One leucine on the target, a DUF4145 domain-containing protein from Burkholderiaceae, is touched by both helices of the starting minibinder and by its leading loop.

Target sequence: MPEDVAKDYNEAREVSSVSARAACALLRVAVERLCGHLGAKGSDVNAQIGDLVKNGLPPLIQQALDSVRVVGNNAVHPGKMDPADVETVAESLFALVNLIVEDRITRPKMVAAVFAALPDRALQGIEKRDGPRGESA

Starting binder: NLSLTTKLQLGEIILKLAPAQARLPGFNFDDDDEDEPEPLKEHKKLFKNIIKMFAKDGSPASKKFVKKFKRAIRAAQ

Here is the predicted structure of the unmutated complex.
């Protein structure tokens, strides 16, 4: 999880026992930062999500981000949502942020790191099995 | 592209959100009111898009999700 996203996420965790509404507000900020890490352009989360869709964001990830945006907006406004529902929403927003980060940042970053190391490991493995590779790689 | 496992994990989390959103004052999933405030229209569109995406998949697990999701919405209203 990117450091600035993690900061907002962890602050939301710290405040959630005192104010689920404040936790939802922090998670909305975390999603805005997350969209930036995914390469989004835009002045707000709605515009950022729209930009990501233009660049091939999977539709269900777009719906999950929209769920955080739309649900989070209602959770933070007084009188829009029952207090007990705000608590449930906060826990679900935490889970959505975690899963989106896992799928769009953590897993791709781990795969890219393995591929970046692969030429040396592949050469070592090939040499053990088949002998030296060609030099052009 | 998302694996079916990831889609279902996202779906289960979204399913937990659905009752809270369906209980919003003035929200009615089955009623297309043209005078409905825009934020409530956004919630309907979000729910309809989620249903559409899982229905398009067509797998038994996705069909089960659609049934559960619709039931959760209606039970909350």
């Amino acid at each position: 999880m990117p450091e600035d996203v993690a900061k907002d996420y962890n602050e939301a965790r710290e405040v959630s026992s005192v104010s689920a509404r404040a936790a939802c507000a922090l998670l909305r900020v975390a999603v805005e930062r997350l969209c930036g890490h995914l390469g989004a352009k835009g002045s707000d989360v709605n515009a950022q999500i729209g930009d990501l869709v233009k660049n091939g964001l999977p539709p269900l990830i777009q719906q999950a981000l929209d769920s955080v945006r739309v649900v989070g907006n209602n959770a933070v406004h007084p009188g829009k949502m029952d207090p007990a529902d705000v608590e449930t929403v906060a826990e679900s927003l935490f889970a959505l942020v975690n899963l989106i980060v896992e799928d769009r940042i953590t897993r791709p970053k781990m795969v890219a790191a393995v591929f970046a190391a692969l030429p040396d490991r592949a050469l070592q493995g090939i040499e053990k099995r088949d002998g030296p590779r060609g030099e052009s790689a | 592209n998302l694996s079916l496992t990831t889609k279902l994990q996202l779906g289960e989390i979204i399913l937990k959100l659905a009752p809270a959103q369906a209980r919003l004052p003035g929200f009615n999933f089955d009623d297309d009111d043209e005078d409905e405030p825009e934020p409530l229209k956004e919630h309907k569109k979000l729910f309809k898009n989620i249903i559409k995406m899982f229905a398009k998949d067509g797998s038994p697990a996705s069909k089960k999700f659609v049934k559960k999701f619709k039931r959760a919405i209606r039970a909350a209203q």

That leucine is the target's Leu60, on a largely helical surface that extends to Met81 and Asp85. All structures and binding outcomes here are computed, and none has been measured. Each candidate makes substitutions in the best binder so far, the incumbent, and is compared with it.

Q: With arginine in place of Leu24, in a binder loop, is predicted binding going to be worse?

A: No, about equal. Leucine rests against the target's Asn74 and Met81. Arginine hydrogen-bonds to Asn74 but brings its positive charge near the target's Lys80, so gain and penalty may cancel. Leucine stays.

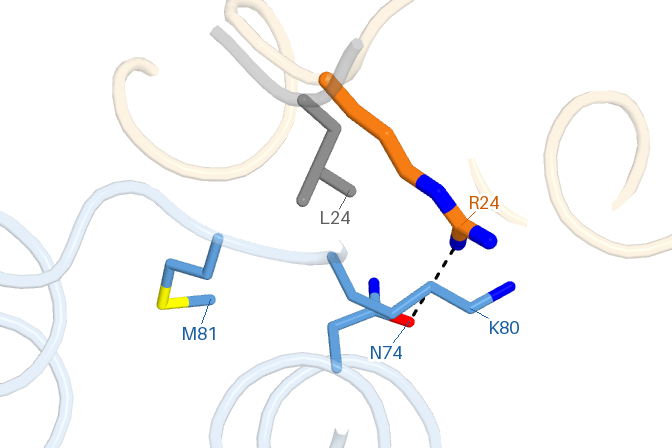
Arginine in place of Leu24 near Asn74, Lys80 and Met81, with the old side chain gray, the new orange and target residues blue. Each close-up shows one of several predicted models, with close polar atoms joined by dashes; the text follows the consensus of the predictions, so the two can differ.

Q: Does alanine in place of Gln9, in the first helix, improve predicted binding, or is it a liability?

A: Neither, and the incumbent stands. Glutamine lies against the target's Leu99, which alanine only grazes. Binder Thr6 now meets Leu99, perhaps compensating.

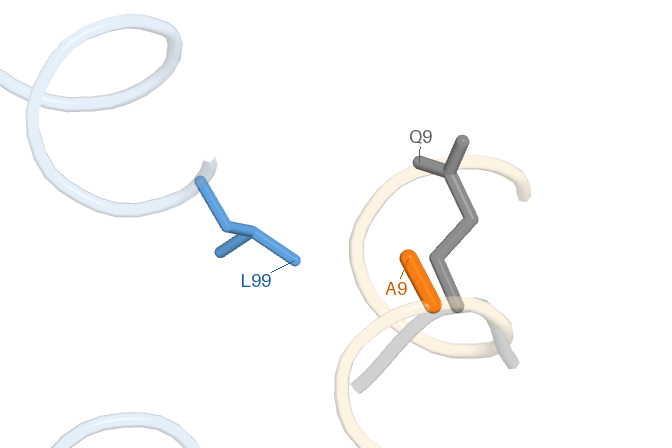
Alanine in place of Gln9, beside target Leu99.

Q: What would you anticipate from phenylalanine in place of Ile14, in the first helix?

A: A large predicted improvement. Isoleucine scarcely reaches the target's Leu60, Ser67 and Leu96, whereas the ring settles against its Gln63 and Ala64. Alanine's small side chain plausibly leaves room that phenylalanine fills. This candidate becomes the incumbent.

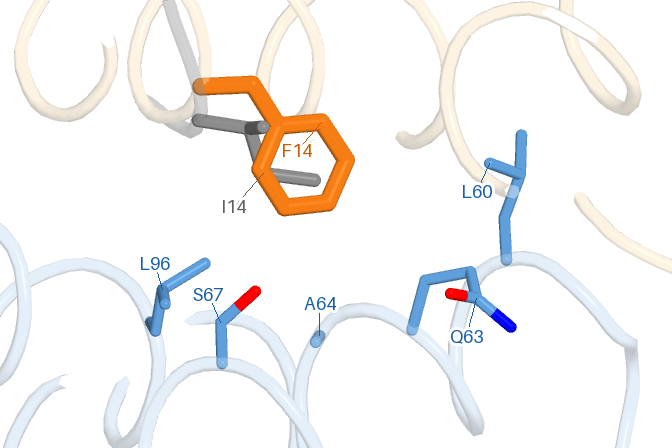
Phenylalanine in place of Ile14, among target Leu60, Gln63, Ala64, Ser67 and Leu96.

Q: Briefly: isoleucine in place of Leu46 and leucine in place of Phe54, both in the second helix?

A: The pair impairs predicted binding and is dropped. Position 46 keeps the target's Asp66 but trades Ser67 for Val70, while position 54 almost loses Leu60. Thinner cover over that leucine may matter, though either substitution could be responsible.

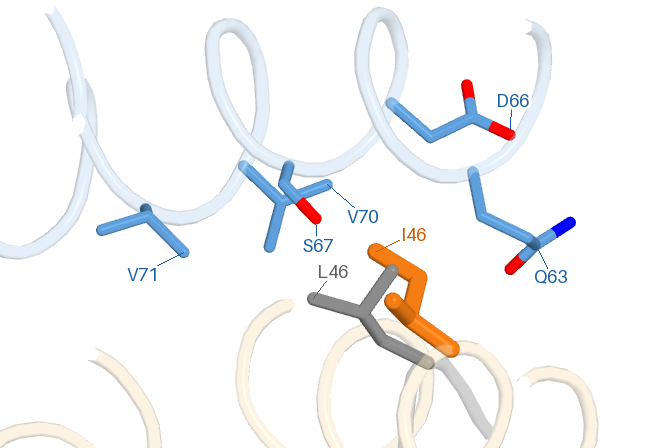
Isoleucine in place of Leu46, near target Asp66, Ser67 and Val70.

Q: Do arginine in place of Lys7 and histidine in place of Phe14, both in the first helix, cost any predicted binding?

A: Yes, a great deal, so the incumbent remains. Lys7 lies along the target's Leu60, and Phe14 against its Gln63 and Ala64, but the candidate cannot be placed reliably. A more polar ring may suit position 14 poorly, although arginine's part is unknown.

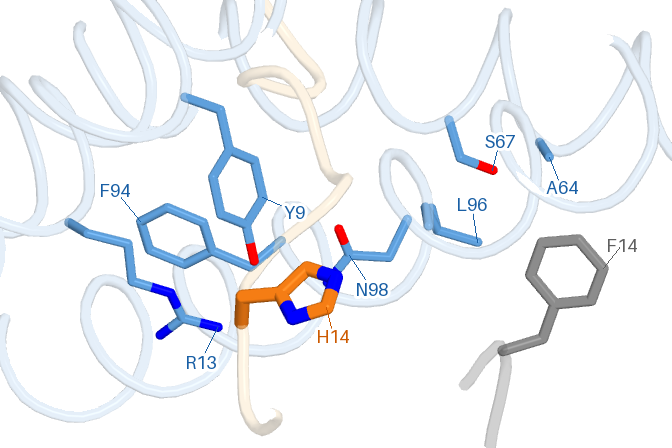
Histidine in place of Phe14, laid onto the incumbent's pose, with target Ala64, Ser67 and Leu96.

Q: With alanine in place of Gly11 and aspartate in place of Gln21, both in the first helix, is predicted binding worse?

A: Yes, far worse, and neither is kept. Gly11 has no consistent target contact, and Gln21 touches the target's Val71. No trustworthy arrangement emerges for the candidate. A charge beside valine could be costly, as could crowding from alanine's added methyl.

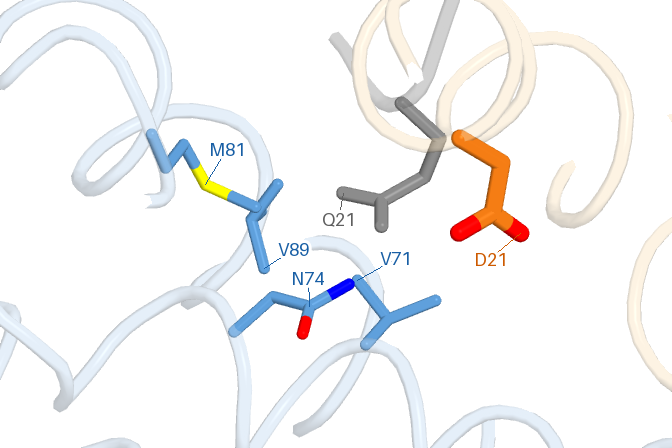
Aspartate in place of Gln21, near target Val71, Met81 and Val89.

Q: Do histidine in place of Asn49 and tryptophan in place of Met53, in the second helix, help predicted binding or harm it?

A: Neither, so the incumbent holds. Position 49 still touches the target's Gln63, and position 53 its Pro59 and Leu60. The larger side chains find no new partners.

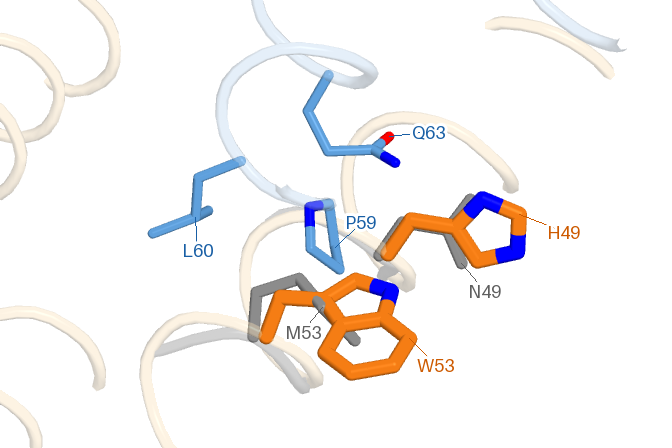
Histidine in place of Asn49 and tryptophan in place of Met53, by target Pro59, Leu60 and Gln63.

Q: What would you expect from phenylalanine in place of Leu10, in the first helix, with aspartate in place of Asn49?

A: Essentially no predicted change, and neither is adopted. Phenylalanine keeps leucine's target partners, Leu60 and Leu99, and adds Ile61, Ala64, Leu96 and Ile100. Position 49 goes from touching the target's Gln63 to a backbone hydrogen bond with it. Meanwhile binder Thr6 loses the target's Leu99 and Asp103. More contacts need not mean a better design.

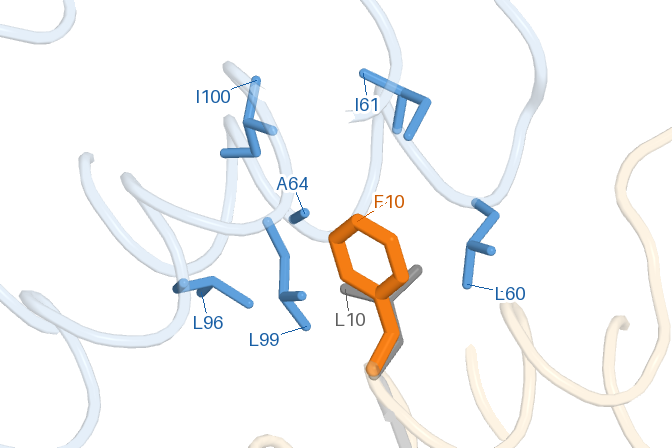
Phenylalanine in place of Leu10, among target Leu60, Ile61, Leu96, Leu99 and Ile100.

Q: Briefly: proline in place of Gln9 and tyrosine in place of Phe14?

A: They severely impair predicted binding and are discarded. The original residues meet the target's Leu99, Gln63 and Ala64, but the candidate's placement is uncertain. Proline can disrupt a helix, and tyrosine's hydroxyl may be hard to bury. Either could explain the decline.

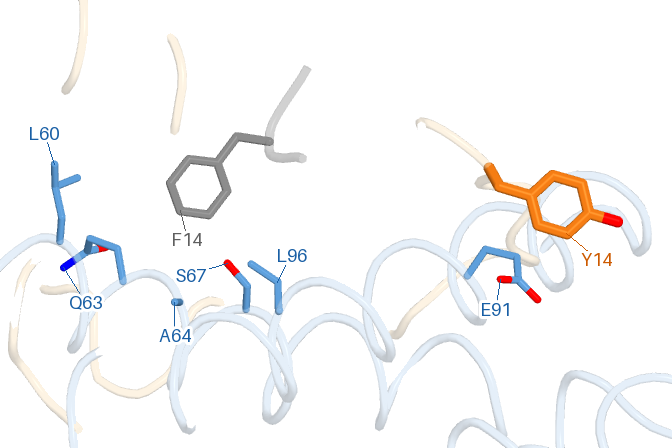
Tyrosine in place of Phe14, laid onto the incumbent's pose, near target Gln63, Ala64 and Leu96.

Q: Does glutamine in place of Glu42, in the second helix, cost any predicted binding?

A: No, it holds, as does the incumbent. Glutamine keeps contact with the target's Val70 but gives up the salt bridge to Arg69, suggesting that this charge pair contributes little.

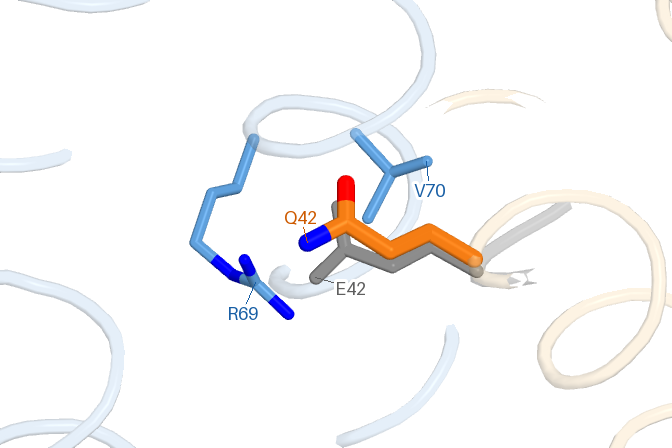
Glutamine in place of Glu42, beside target Arg69 and Val70.

Q: With phenylalanine in place of Leu17 and methionine in place of Arg23, in the first helix, is predicted binding worse?

A: Yes, and the pair is set aside. Position 17 keeps the target's Ser92 and exchanges Val89 for Ser67 and Val71. Methionine only brushes the target's Asp85 and cannot form arginine's salt bridge. That loss is a plausible cause, though it is not isolated.

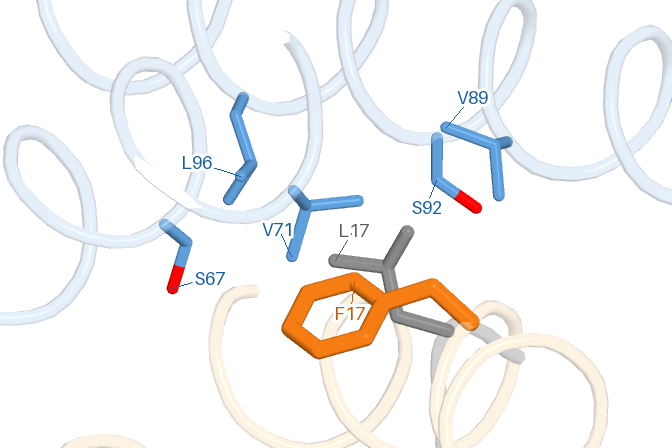
Phenylalanine in place of Leu17, among target Ser67, Val71, Val89 and Ser92.

Q: Do leucine in place of Gln9 and isoleucine in place of His43, one in each helix, improve predicted binding or undermine it?

A: The pair is neutral and is not retained. Leucine meets the target's Leu99 as glutamine does. Isoleucine largely withdraws from the target's Val70 and Asn74, losing histidine's hydrogen bond to the latter. Binder Gln21 now bonds to Asn74, possibly making up for it.

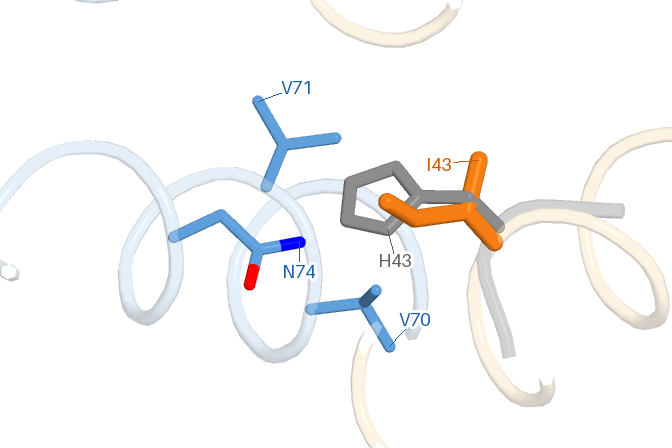
Isoleucine in place of His43, near target Val70 and Asn74.

Q: What would you anticipate from asparagine in place of Leu10 and lysine in place of Ile50, one in each helix?

A: A steep predicted decline, so the incumbent stays. Leu10 bridges the target's Leu60 and Leu99, and Ile50 rests on its Gln63. The candidate has no dependable binding geometry. Both substitutions make hydrophobic positions polar, which may weaken the interface or the binder's own fold.

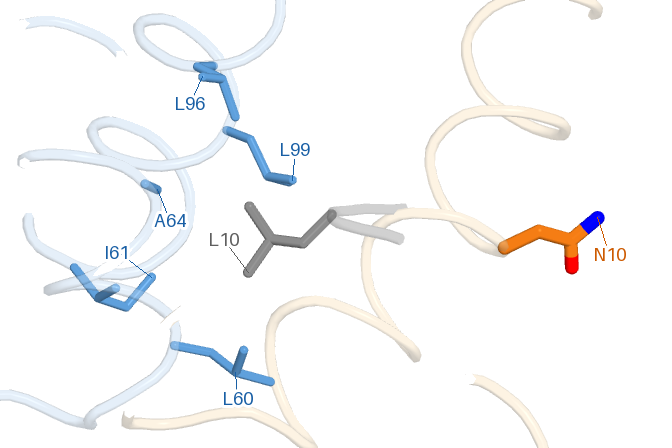
Asparagine in place of Leu10, laid onto the incumbent's pose, near target Leu60, Leu96 and Leu99.

Q: Briefly: arginine in place of Lys16, in the first helix?

A: No predicted effect, so lysine stays. Both side chains skim the target's Thr88 and Ser92, and arginine also brushes Ala95. Keeping the same charge at the interface's edge apparently changes little.

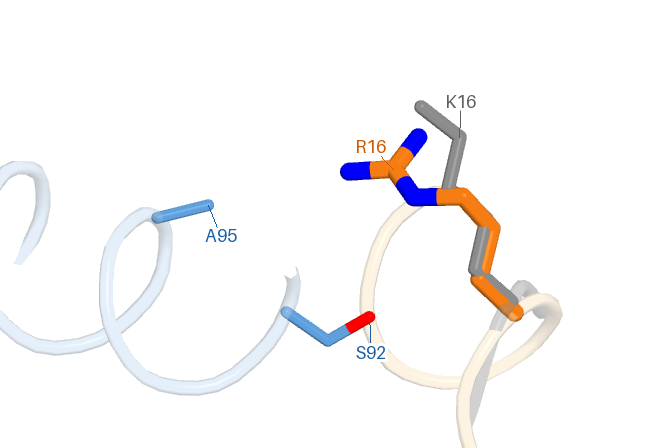
Arginine in place of Lys16, near target Ser92 and Ala95.

Q: Do tyrosines in place of Lys16 and Asn49 cost any predicted binding?

A: Yes, the loss is large, and both are dropped. Lys16 is peripheral and Asn49 touches the target's Gln63, while the candidate cannot be positioned with confidence. Both positions have tolerated other substitutions, and the contacts do not explain this result.

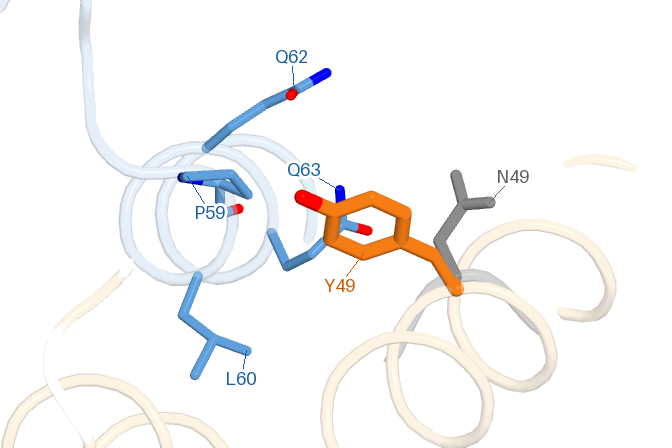
Tyrosine in place of Asn49, laid onto the incumbent's pose, near target Pro59, Gln62 and Gln63.

Q: With phenylalanine in place of Gln21 and alanine in place of Met53, is predicted binding worse?

A: No, better. Glutamine meets the target's Val71, while phenylalanine also reaches Met81 and Val89, hydrophobic neighbors well suited to a ring. Alanine retains methionine's contacts with the target's Pro59 and Leu60. The new contacts point toward phenylalanine, but the gain belongs to the pair, and both enter the incumbent.

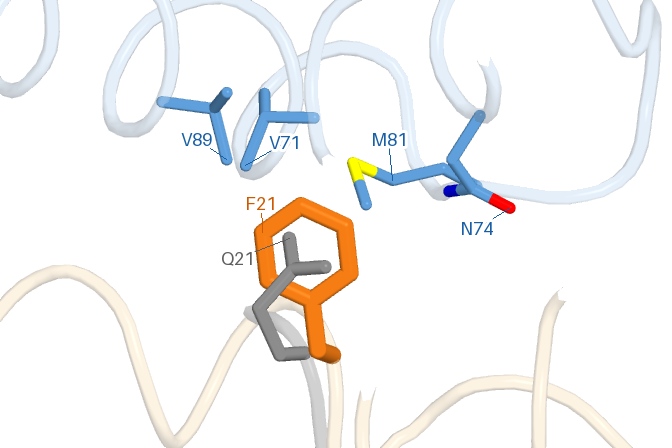
Phenylalanine in place of Gln21, among target Val71, Met81 and Val89.

Q: Are glutamate in place of Gln9 and aspartate in place of Leu17 a predicted asset or a liability?

A: A liability, and neither is kept. Glutamate still touches the target's Leu99. Aspartate hydrogen-bonds to the target's Ser92 but loses leucine's contact with Val89. One hydrogen bond may not repay burying a charge, though glutamate could contribute too.

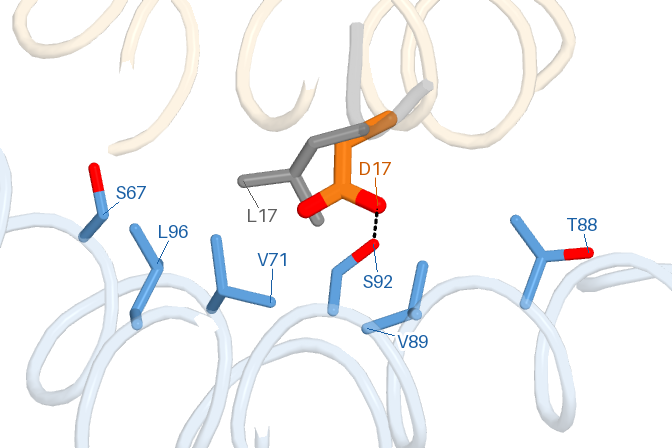
Aspartate in place of Leu17, near target Val89 and Ser92.

Q: What would you expect from phenylalanine in place of Leu17 together with isoleucine in place of His43?

A: A predicted improvement, and both join the incumbent. Phenylalanine keeps the target's Val89 and Ser92 and adds Ser67. Position 43 shifts from the target's Val70 and Asn74 to Val76, a natural partner for isoleucine, while binder Glu42 loses its salt bridge. Each substitution has appeared before without a gain, but here the binder has both Phe21 and Arg23, so context probably matters.

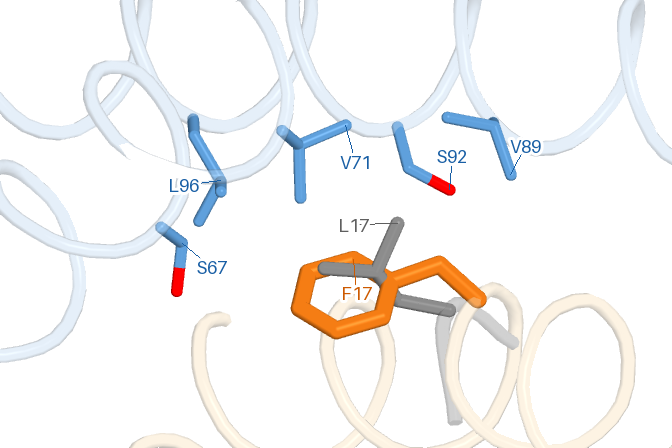
Phenylalanine in place of Leu17, with target Ser67, Val89 and Ser92.

Q: Briefly: isoleucine in place of Phe17 and threonine in place of Ala53?

A: They impair predicted binding, leaving the incumbent unchanged. Isoleucine keeps the target's Ser92 but loses Ser67 and Val89. Threonine keeps the target's Leu60, loses Pro59 and hydrogen-bonds to Gln63. Binder Phe14 and Phe21 also shed contacts, suggesting a looser fit along the first helix, though neither substitution is tested alone.

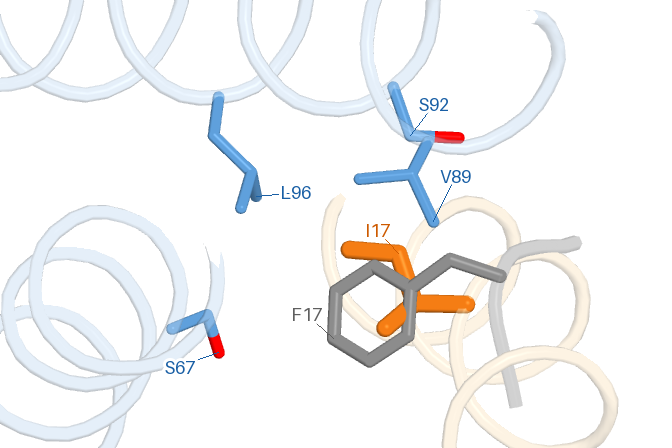
Isoleucine in place of Phe17, near target Ser67, Val89 and Ser92.

The best design overall carries Phe14, Phe17, Phe21, Ile43 and Ala53. It is predicted to bind far better than the start, with a confidently modelled interface.

Final binder: NLSLTTKLQLGEIFLKFAPAFARLPGFNFDDDDEDEPEPLKEIKKLFKNIIKAFAKDGSPASKKFVKKFKRAIRAAQ

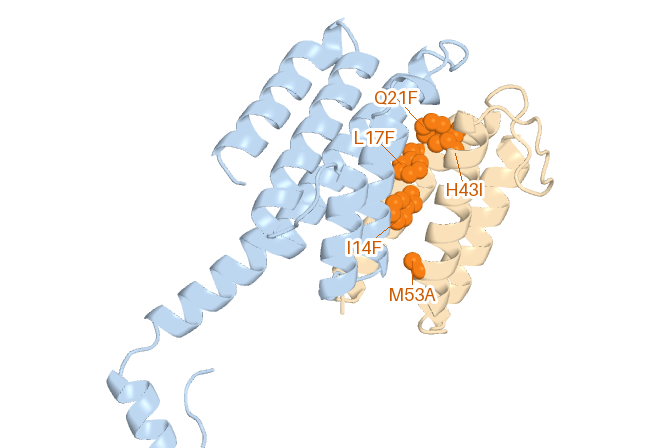
The final complex, with the target pale blue, the binder pale orange and side chains that differ from the start as orange spheres.

The predictions favor a hydrophobic stripe along the binder's first helix. Phe14, against the target's Gln63, Ala64 and Leu96, has the clearest support. Phe17 spans the target's Ser67, Val89 and Ser92, and Phe21 meets its Val71, Val76, Met81 and Val89, though both arrive in paired substitutions. Binder Ile43 also reaches Val76.

They also favor keeping the target's Leu60 covered by binder Leu10 and Phe54, retaining Leu46 and Ile50 in the second helix, and preserving the salt bridge from Arg23 to the target's Asp85. Binder positions 9, 24, 42 and 53 allow some variety. The substitutions to avoid, all judged from pairs, are polar or charged side chains at binder positions 10, 14, 17, 21 and 50, isoleucine at 17, proline within the first helix, and tyrosines at 16 and 49 together.